The site on this target, an antibiotic biosynthesis monooxygenase from Hahella (possibly a single domain of it), posed a mixed chemical problem. A binder had to cover a largely nonpolar helical surface while also accommodating neighbouring loops rich in acidic side chains. A nanobody was edited against it, and each candidate was compared with the best design so far, termed the working design. All structures and binding outcomes came from prediction, and none was measured.

Target sequence: MIRIIIERYVDNSLEEHYETAAKRILQGAVQAPGFISGESLRDMQDSTHRVLLSTWATVQHWQQWHSSPQRHALMAELAPMLEREEKVTLLDHYD

Starting nanobody: QVQLQESGGGLVQAGGSLRLSCAASGTDISLYNMGWYRQAPGKQREWVAGISRGGDTAYADFVKGRFTISRDNAKNTVFLQMNSLKPEDTAVYYCNRIGRSRRRPPFPWGKGTQVTVSS

Predicted starting complex, target first:
Amino acid sequence: MIRIIIERYVDNSLEEHYETAAKRILQGAVQAPGFISGESLRDMQDSTHRVLLSTWATVQHWQQWHSSPQRHALMAELAPMLEREEKVTLLDHYD
Amino acid sequence: QVQLQESGGGLVQAGGSLRLSCAASGTDISLYNMGWYRQAPGKQREWVAGISRGGDTAYADFVKGRFTISRDNAKNTVFLQMNSLKPEDTAVYYCNRIGRSRRRPPFPWGKGTQVTVSS
């Protein structure tokens, strides 16, 4: 199992629009092969900073979802709302 | 010293059209996702439309289907075509980069351009 951290920066004035579009992307991920869990989080010290944590069976399952035509189409709706490109961090267990 | 200059507003009857322009100086807007915002008297500034560096567009529900955002990076300019205008669209319109963070604040706001839609 691997962990995925996605970080995005969104203007406070777009909060509701962002949350609607981001929910559609998460709903797509829930149906993707190898998806295990996900949660959408806000930074308590910076309301513009949004974090998605997810768990996937393998790196390949994540890469298949991340590069999928479905995800690209959903991200096209989200991208105009972001201050900059999302940052994706792939994590493995060290124990 | 980034400066944003909005223009193209005016008085128009309901159902009419206006085209807003936002000329930027002191920065290269091709580096940023850009947006239009509006502020009516006594209300907070609200997002209207956004355009990514790659040209993808998104719109607030209250303007979807009526407004079109575009950019001309060679002219360092962002546009908002507004069709089927309603009295509820009456506001001062502003452009800026999308998003605000501690490390990448928005540009200094321009004066905006007044749009007034009569019934």
């Amino acid at each position: 199992m691997i962990r995925i951290i996605i970080e995005r920066y969104v203007d406070n004035s777009l909060e509701e629009h962002y949350e609607t579009a981001a929910k559609r992307i998460l709903q797509g991920a829930v149906q993707a092969p190898g998806f295990i869990s996900g949660e959408s989080l806000r930074d308590m010290q910076d309301s513009t900073h949004r974090v998605l944590l997810s768990t996937w069976a393998t790196v390949q399952h994540w890469q298949q979802w991340h590069s999928s035509p479905q995800r690209h189409a959903l991200m096209a709706e989200l991208a105009p709302m972001l201050e900059r490109e999302e940052k994706v961090t792939l994590l493995d267990h060290y124990d | 010293q980034v400066q944003l200059q909005e223009s193209g507003g005016g008085l128009v009857q309901a159902g009419g059209s206006l085209r807003l322009s936002c000329a930027a100086s002191g920065t290269d807007i091709s580096l940023y996702n850009m947006g239009w915002y509006r502020q009516a008297p006594g209300k907070q500034r609200e997002w209207v439309a956004g355009i990514s560096r790659g040209g993808d567009t998104a719109y607030a529900d209250f303007v979807k289907g009526r407004f079109t955002i575009s950019r001309d990076n060679a002219k360092n300019t962002v546009f908002l075509q507004m069709n089927s205008l309603k009295p509820e669209d009456t506001a001062v319109y502003y452009c800026n980069r999308i998003g605000r963070s501690r490390r990448r604040p928005p540009f200094p706001w321009g004066k905006g351009t007044q749009v007034t839609v009569s019934s």

Residues were numbered sequentially along each chain, without an antibody numbering scheme. In the starting model, binder S52, D56 and A58 in CDR2 surrounded target P80, while framework W47 and CDR3 I98 lay against target M81. Binder N33 in CDR1 hydrogen-bonded to the target backbone. Binder R97 and R104 formed salt bridges with target E83, and binder R53 with target E85.

The first candidate combined R53F and I98V, replacing the arginine paired with target E85 and the isoleucine resting on target M81. The predicted effect on binding was negative, and no reliable pose emerged. Removing the charge or shortening the nonpolar side chain could each have been responsible.

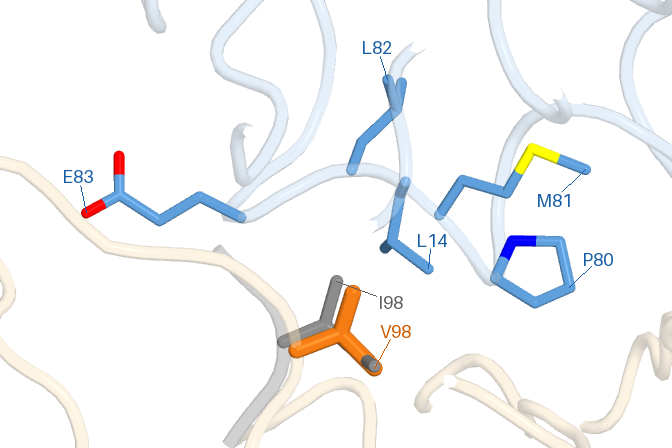
I98V beside target L14, P80, M81, L82 and E83, with the old side chain gray, the new one orange and target residues blue. These views use one predicted model apiece and draw its polar contacts as dashes; the text counts only contacts that most of the models share.

S101E altered a CDR3 serine that only grazed target E83. In silico, the edit left affinity about the same, and it was not kept. The glutamate found no steady partner, and binder R97 lost its salt bridge with target E83, suggesting that this pairing contributed little.

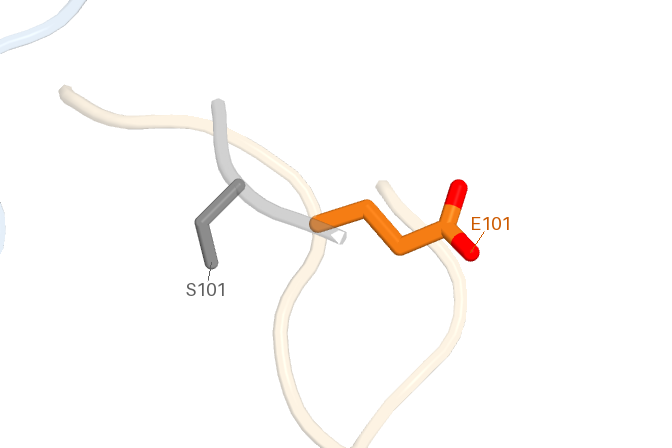
S101E, with the old binder superposed on the new pose and no target residue near enough to draw.

N33Y was paired with D56E. The asparagine had hydrogen-bonded to the backbone of target A79 and L82, and the aspartate had lain against target A76 and P80. Predicted affinity decreased relative to the working design, and the complex could not be placed with confidence. Tyrosine may have been too large to preserve the backbone bonds, although its effect was not isolated.

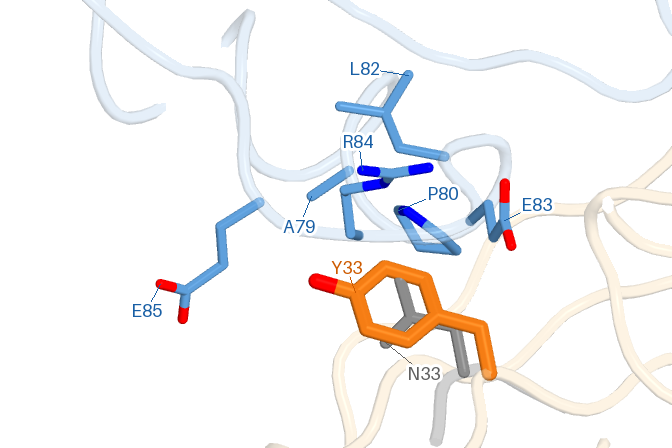
N33Y near target A79, P80, L82 and E83.

G99S added a side chain in CDR3 where glycine had lightly touched target D11 and E83. The edit was expected to lower affinity and gave no dependable pose. The loop may have needed the close approach or backbone flexibility that glycine allows.

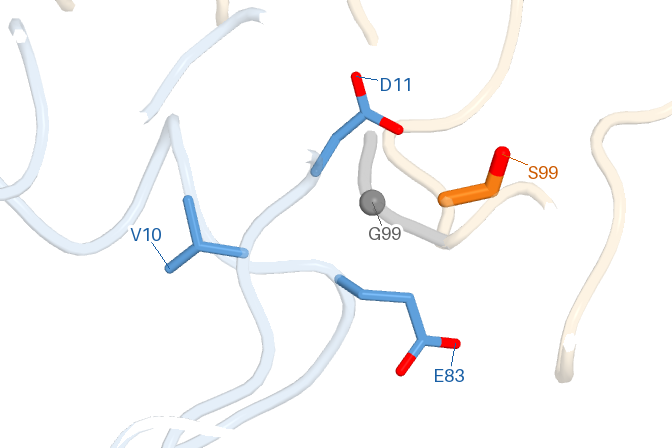
G99S near target V10, D11 and E83.

G50M replaced a CDR2 glycine at the margin of target P80. The variant was predicted to be a much weaker binder than the working design, with no settled pose. The slight original contact probably did not signify spare room, since a side chain here could obstruct the approach of the target helix.

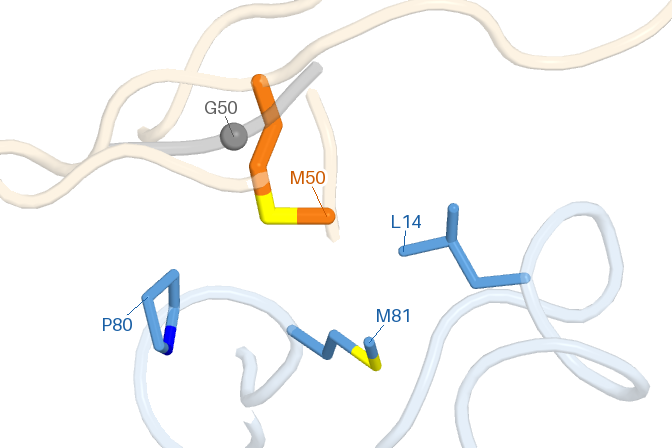
G50M near target L14, P80 and M81.

S52I changed the small CDR2 residue that rested on target A79 and P80. By prediction, the variant was likely to bind far less avidly than the working design, and its position on the target was uncertain. Although isoleucine suited a nonpolar surface chemically, its branched side chain was probably too bulky.

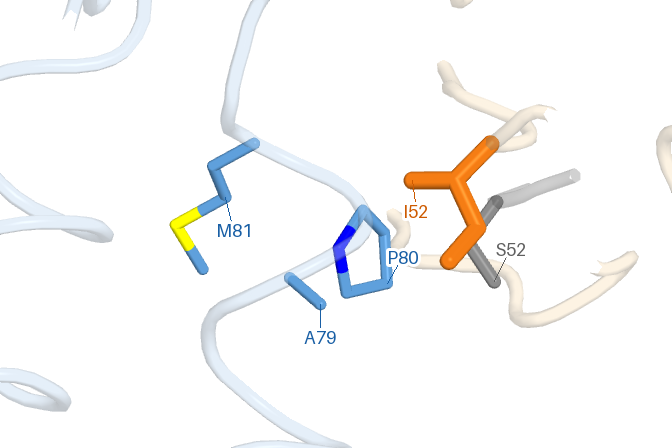
S52I near target A79, P80 and M81.

I98W exchanged the binder isoleucine against target M81 for tryptophan. The computed effect on binding was strongly negative, and no credible complex resulted. The indole ring plausibly exceeded the space beside the methionine.

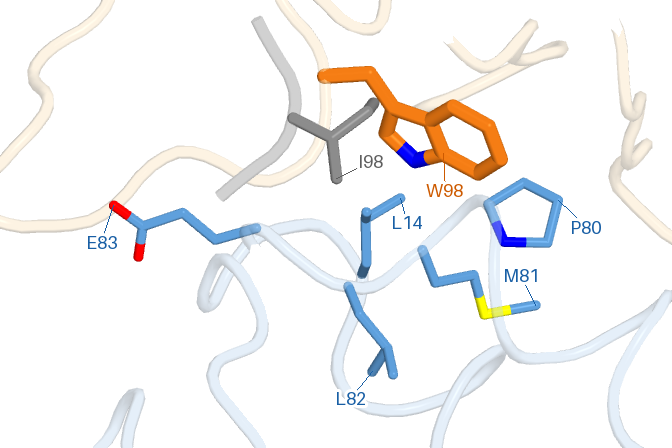
I98W near target L14, P80, M81 and L82.

G50T and S101A were tested together, at binder positions in marginal contact with target P80 and E83, respectively. In silico, the pair lowered affinity sharply and left the pose unresolved. Crowding at position 50 would agree with G50M, but a contribution from S101A could not be excluded.

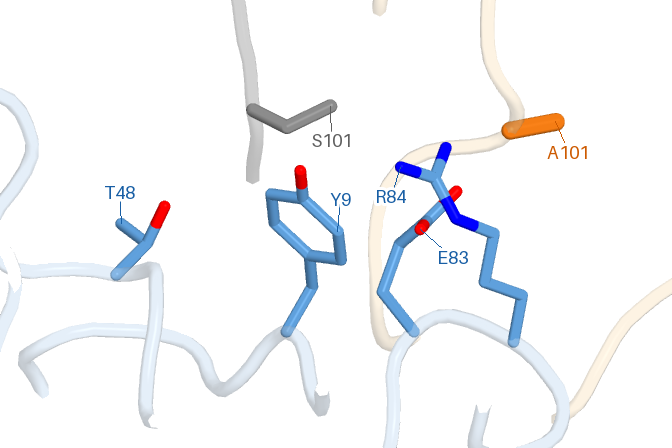
S101A, with the variant superposed on the earlier design's pose, near target Y9, T48, E83 and R84.

R97I and R100N removed two CDR3 arginines, the former paired with target E83 and the latter only brushing target T48 and E83. Predicted affinity increased greatly, and this candidate became the working design. Neither new residue touched the target steadily. Instead, binder S101 gained a hydrogen bond to target D11, while binder R102 settled against target Y9 and hydrogen-bonded to target T48. Thinning the cluster of positive charges may have let the loop seat differently, but the two edits could not be credited separately.

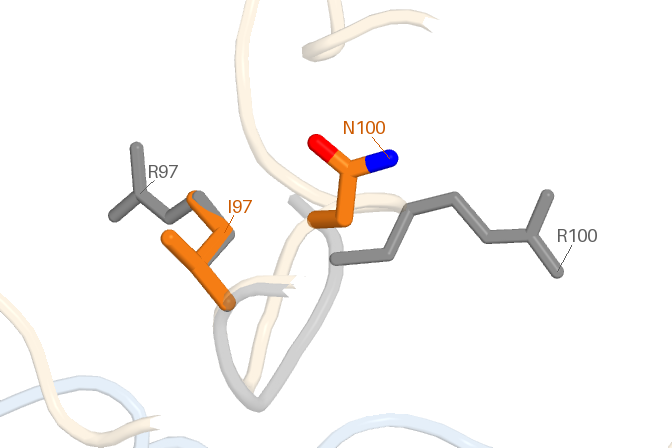
R97I and R100N, with the old binder superposed on the new pose and no target residue near enough to draw.

G50Q, made with R97I and R100N now in place, returned to the binder glycine beside target P80. It was expected to lower affinity substantially, and no reliable pose was found. Nonpolar and polar replacements had now fared alike, pointing to lack of space as the likely cause.

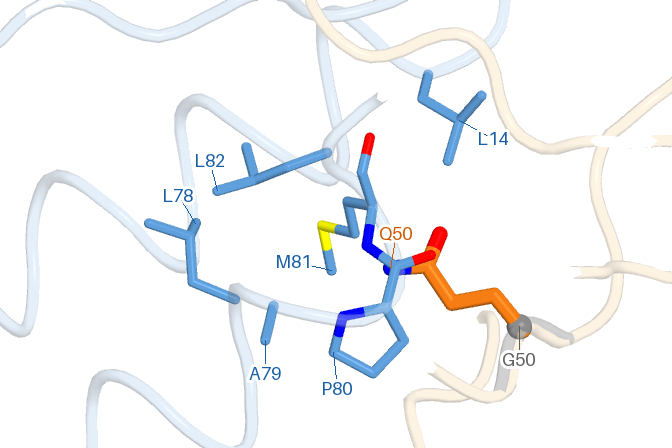
G50Q, with the variant superposed on the earlier design's pose, near target L14, A79, P80 and M81.

I98L and S101R changed the binder residues that contacted target M81 and hydrogen-bonded to target D11, respectively. The variant was modelled as a much weaker binder than the working design. Yet the leucine still met target M81, the arginine formed salt bridges with target D11 and E83 and lay against T48, and binder D61 gained a backbone hydrogen bond to target H17. These apparently favorable contacts did not explain the result.

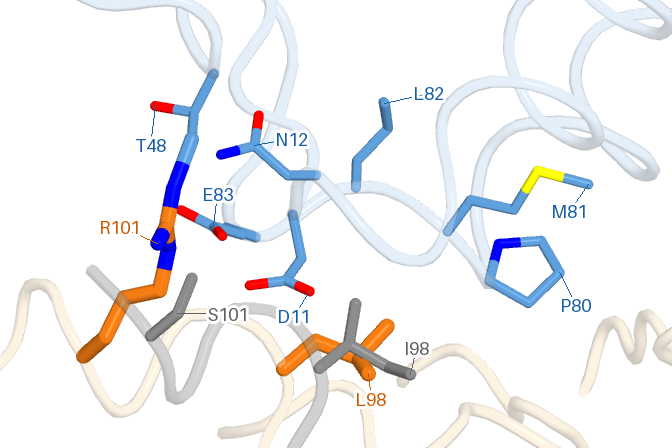
I98L and S101R near target D11, T48, M81 and E83.

A58I and S101N replaced the CDR2 alanine against target P80 and the serine bonded to target D11. The candidate was predicted to bind far less avidly than the working design and had no well-defined pose. Added bulk beside the proline was a plausible cause, although a disturbed bond to target D11 could also have mattered.

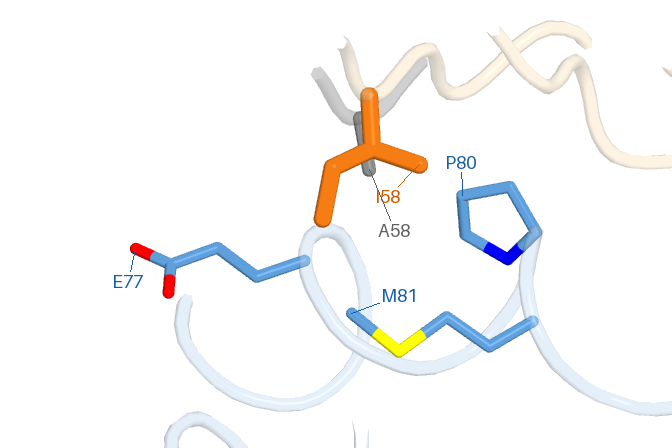
A58I near target E77, P80 and M81.

D56N and I98P altered the binder aspartate on target A76 and P80 and the isoleucine on target M81. Their joint effect on predicted binding was negative. The asparagine retained only target A76, and the proline contacted target L82 in place of M81. Reduced coverage of P80 and M81 may have accounted for the decline.

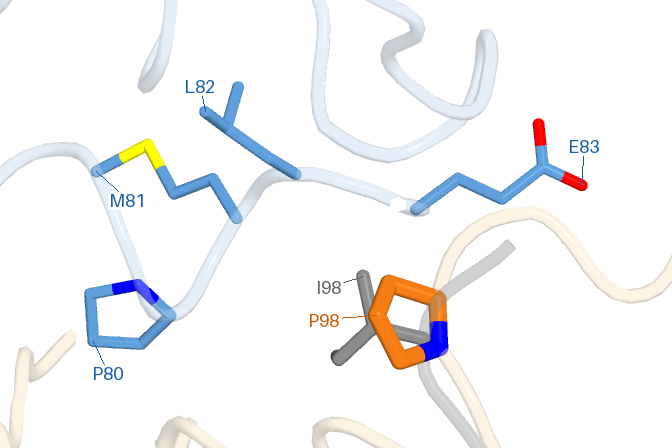
I98P near target P80, M81, L82 and E83.

N33P replaced the CDR1 asparagine bonded to the backbone of target A79 and L82. In silico, affinity fell. Proline made only glancing contact with target L82 and E83, and its lack of a hydrogen-bond donor was the likely reason.

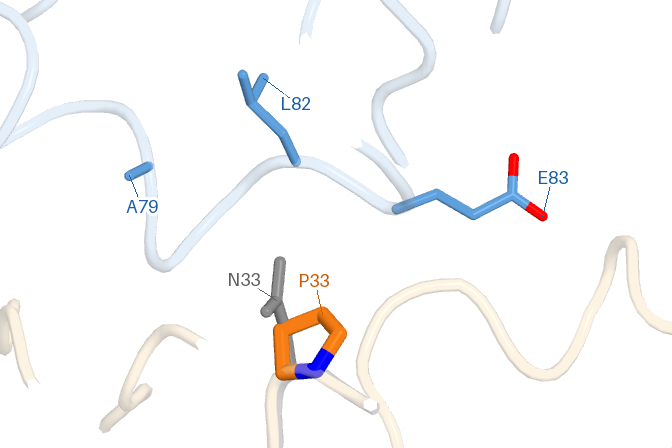
N33P near target A79, L82 and E83.

D56E was combined with R102T. The aspartate had touched target A76 and P80, while the CDR3 arginine had lain on target Y9, hydrogen-bonded to T48 and paired with E83, close to the like charge of R84. Computed affinity decreased relative to the working design. The glutamate kept both helix contacts and binder A60 gained one with target H17, but the threonine reached only target T48. Loss of the arginine's reach and charge was the likelier cause, though it was not tested alone.

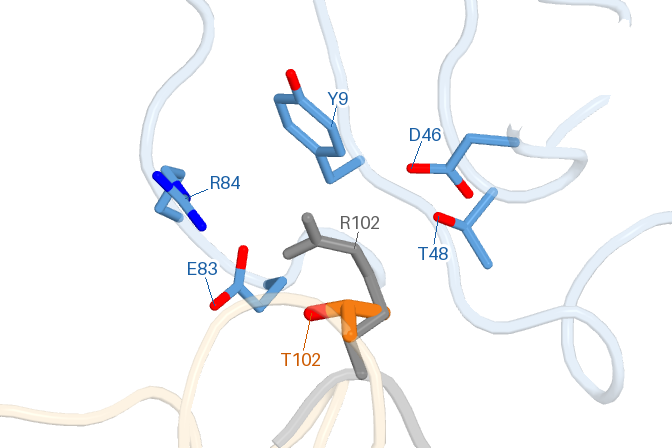
R102T near target Y9, D46, T48, E83 and R84.

G99A added a methyl group to the binder glycine that skimmed target D11 and E83. The edit was expected to lower affinity. Alanine kept those faint contacts and binder N100 gained contacts with target T48 and E83, but binder R102 lost its hold on target Y9 and T48. Together with G99S, this suggested that even a small side chain here disturbed the loop.

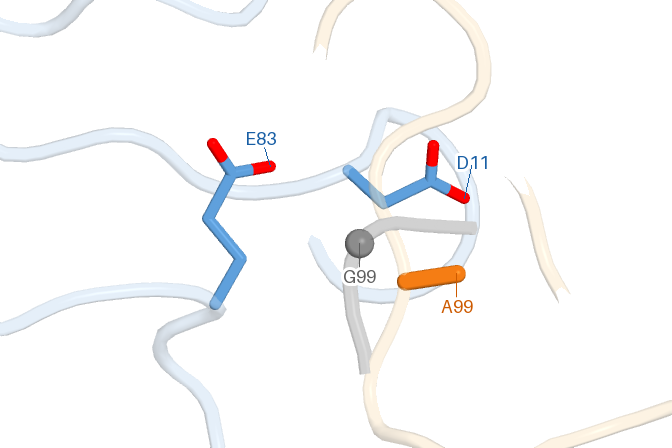
G99A near target D11 and E83.

S101E was tested again, now at a serine hydrogen-bonded to target D11. The variant was predicted to be a much stronger binder and became the working design. The glutamate lay against target D11 and N12, bonded through its backbone to D11, and formed hydrogen bonds to the backbone of N12 and S13 and to the S13 side chain. Binder N100 also gained a backbone bond to target D11, and binder I98 reached target L82. This network apparently outweighed repulsion from the D11 carboxylate. The same edit had been neutral before R97I and R100N, which had probably brought the loop within reach of these partners.

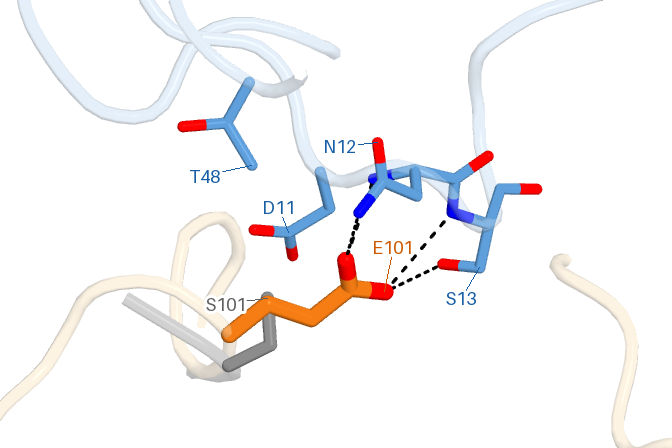
S101E near target D11, N12, S13 and T48.

N33W, made with E101 retained, placed tryptophan where asparagine had bonded to the backbone of target A79 and L82. The variant was expected to bind far less avidly than the working design, and no trustworthy pose was obtained. The large ring probably could not reproduce the compact amide's hydrogen bonds.

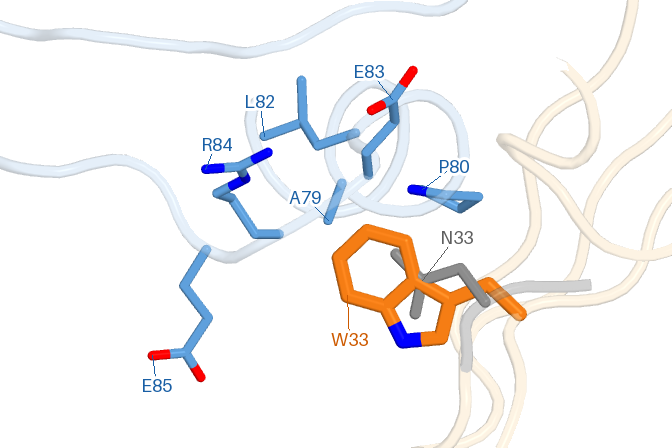
N33W near target A79, P80, L82 and E83.

N33L and R102K changed that same asparagine and the binder arginine, which by then lay against target Y9 and T48, hydrogen-bonded to T48 and paired with D46, still near R84. The predicted effect on binding was strongly negative, with the pose undetermined. Leucine could not hydrogen-bond through its side chain, and lysine kept the charge without the flat guanidinium group, so either edit could have contributed.

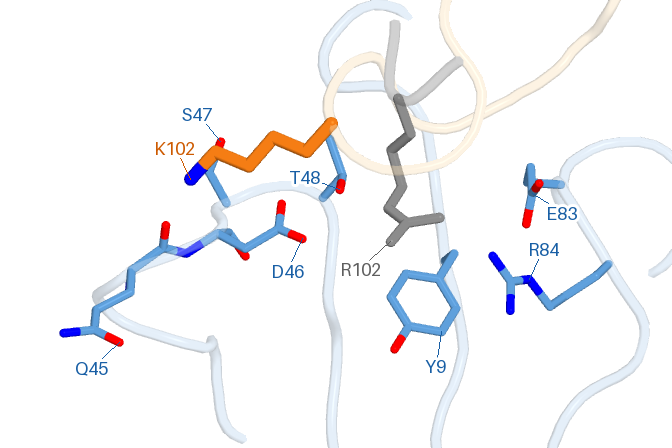
R102K, with the variant superposed on the earlier design's pose, near target Y9, D46, T48 and R84.

The best design overall carried R97I, R100N and S101E. It was predicted to bind far better than the starting nanobody, and its interface was modelled with confidence.

Final nanobody: QVQLQESGGGLVQAGGSLRLSCAASGTDISLYNMGWYRQAPGKQREWVAGISRGGDTAYADFVKGRFTISRDNAKNTVFLQMNSLKPEDTAVYYCNIIGNERRRPPFPWGKGTQVTVSS

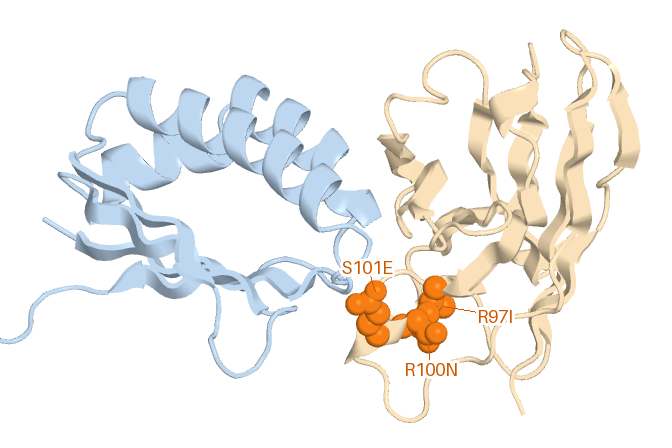
The final complex, with the target pale blue, the binder pale orange and side chains that differ from the start shown as orange spheres.

On the helical surface of the target, the predictions favored a close fit with little added bulk. Binder G50, S52, D56 and A58 provided small residues around target P80, and N33 supplied an amide for the backbone of target A79 and L82. Binder I98 gave moderately sized nonpolar cover to target M81 and L82, while W47, which was never varied, covered target L14, H17 and M81. Single edits supported G50, S52, N33 and I98, whereas D56 and A58 were changed only in pairs.

At the target's loops, the predictions favored well-placed hydrogen bonds over accumulated positive charge. With uncharged residues at binder positions 97 and 100, the backbone of G99, N100 and E101 engaged target D11, and the E101 side chain suited target N12 and S13. Glycine was preferred at 99, and arginine at 102 spanned target Y9, D46 and T48, although it too was changed only in pairs. The changes to avoid, by these predictions, were side chains at binder positions 50 and 99, bulk at 52 and 98, loss of the amide at 33, and basic residues chosen merely because the neighbouring target surface was acidic.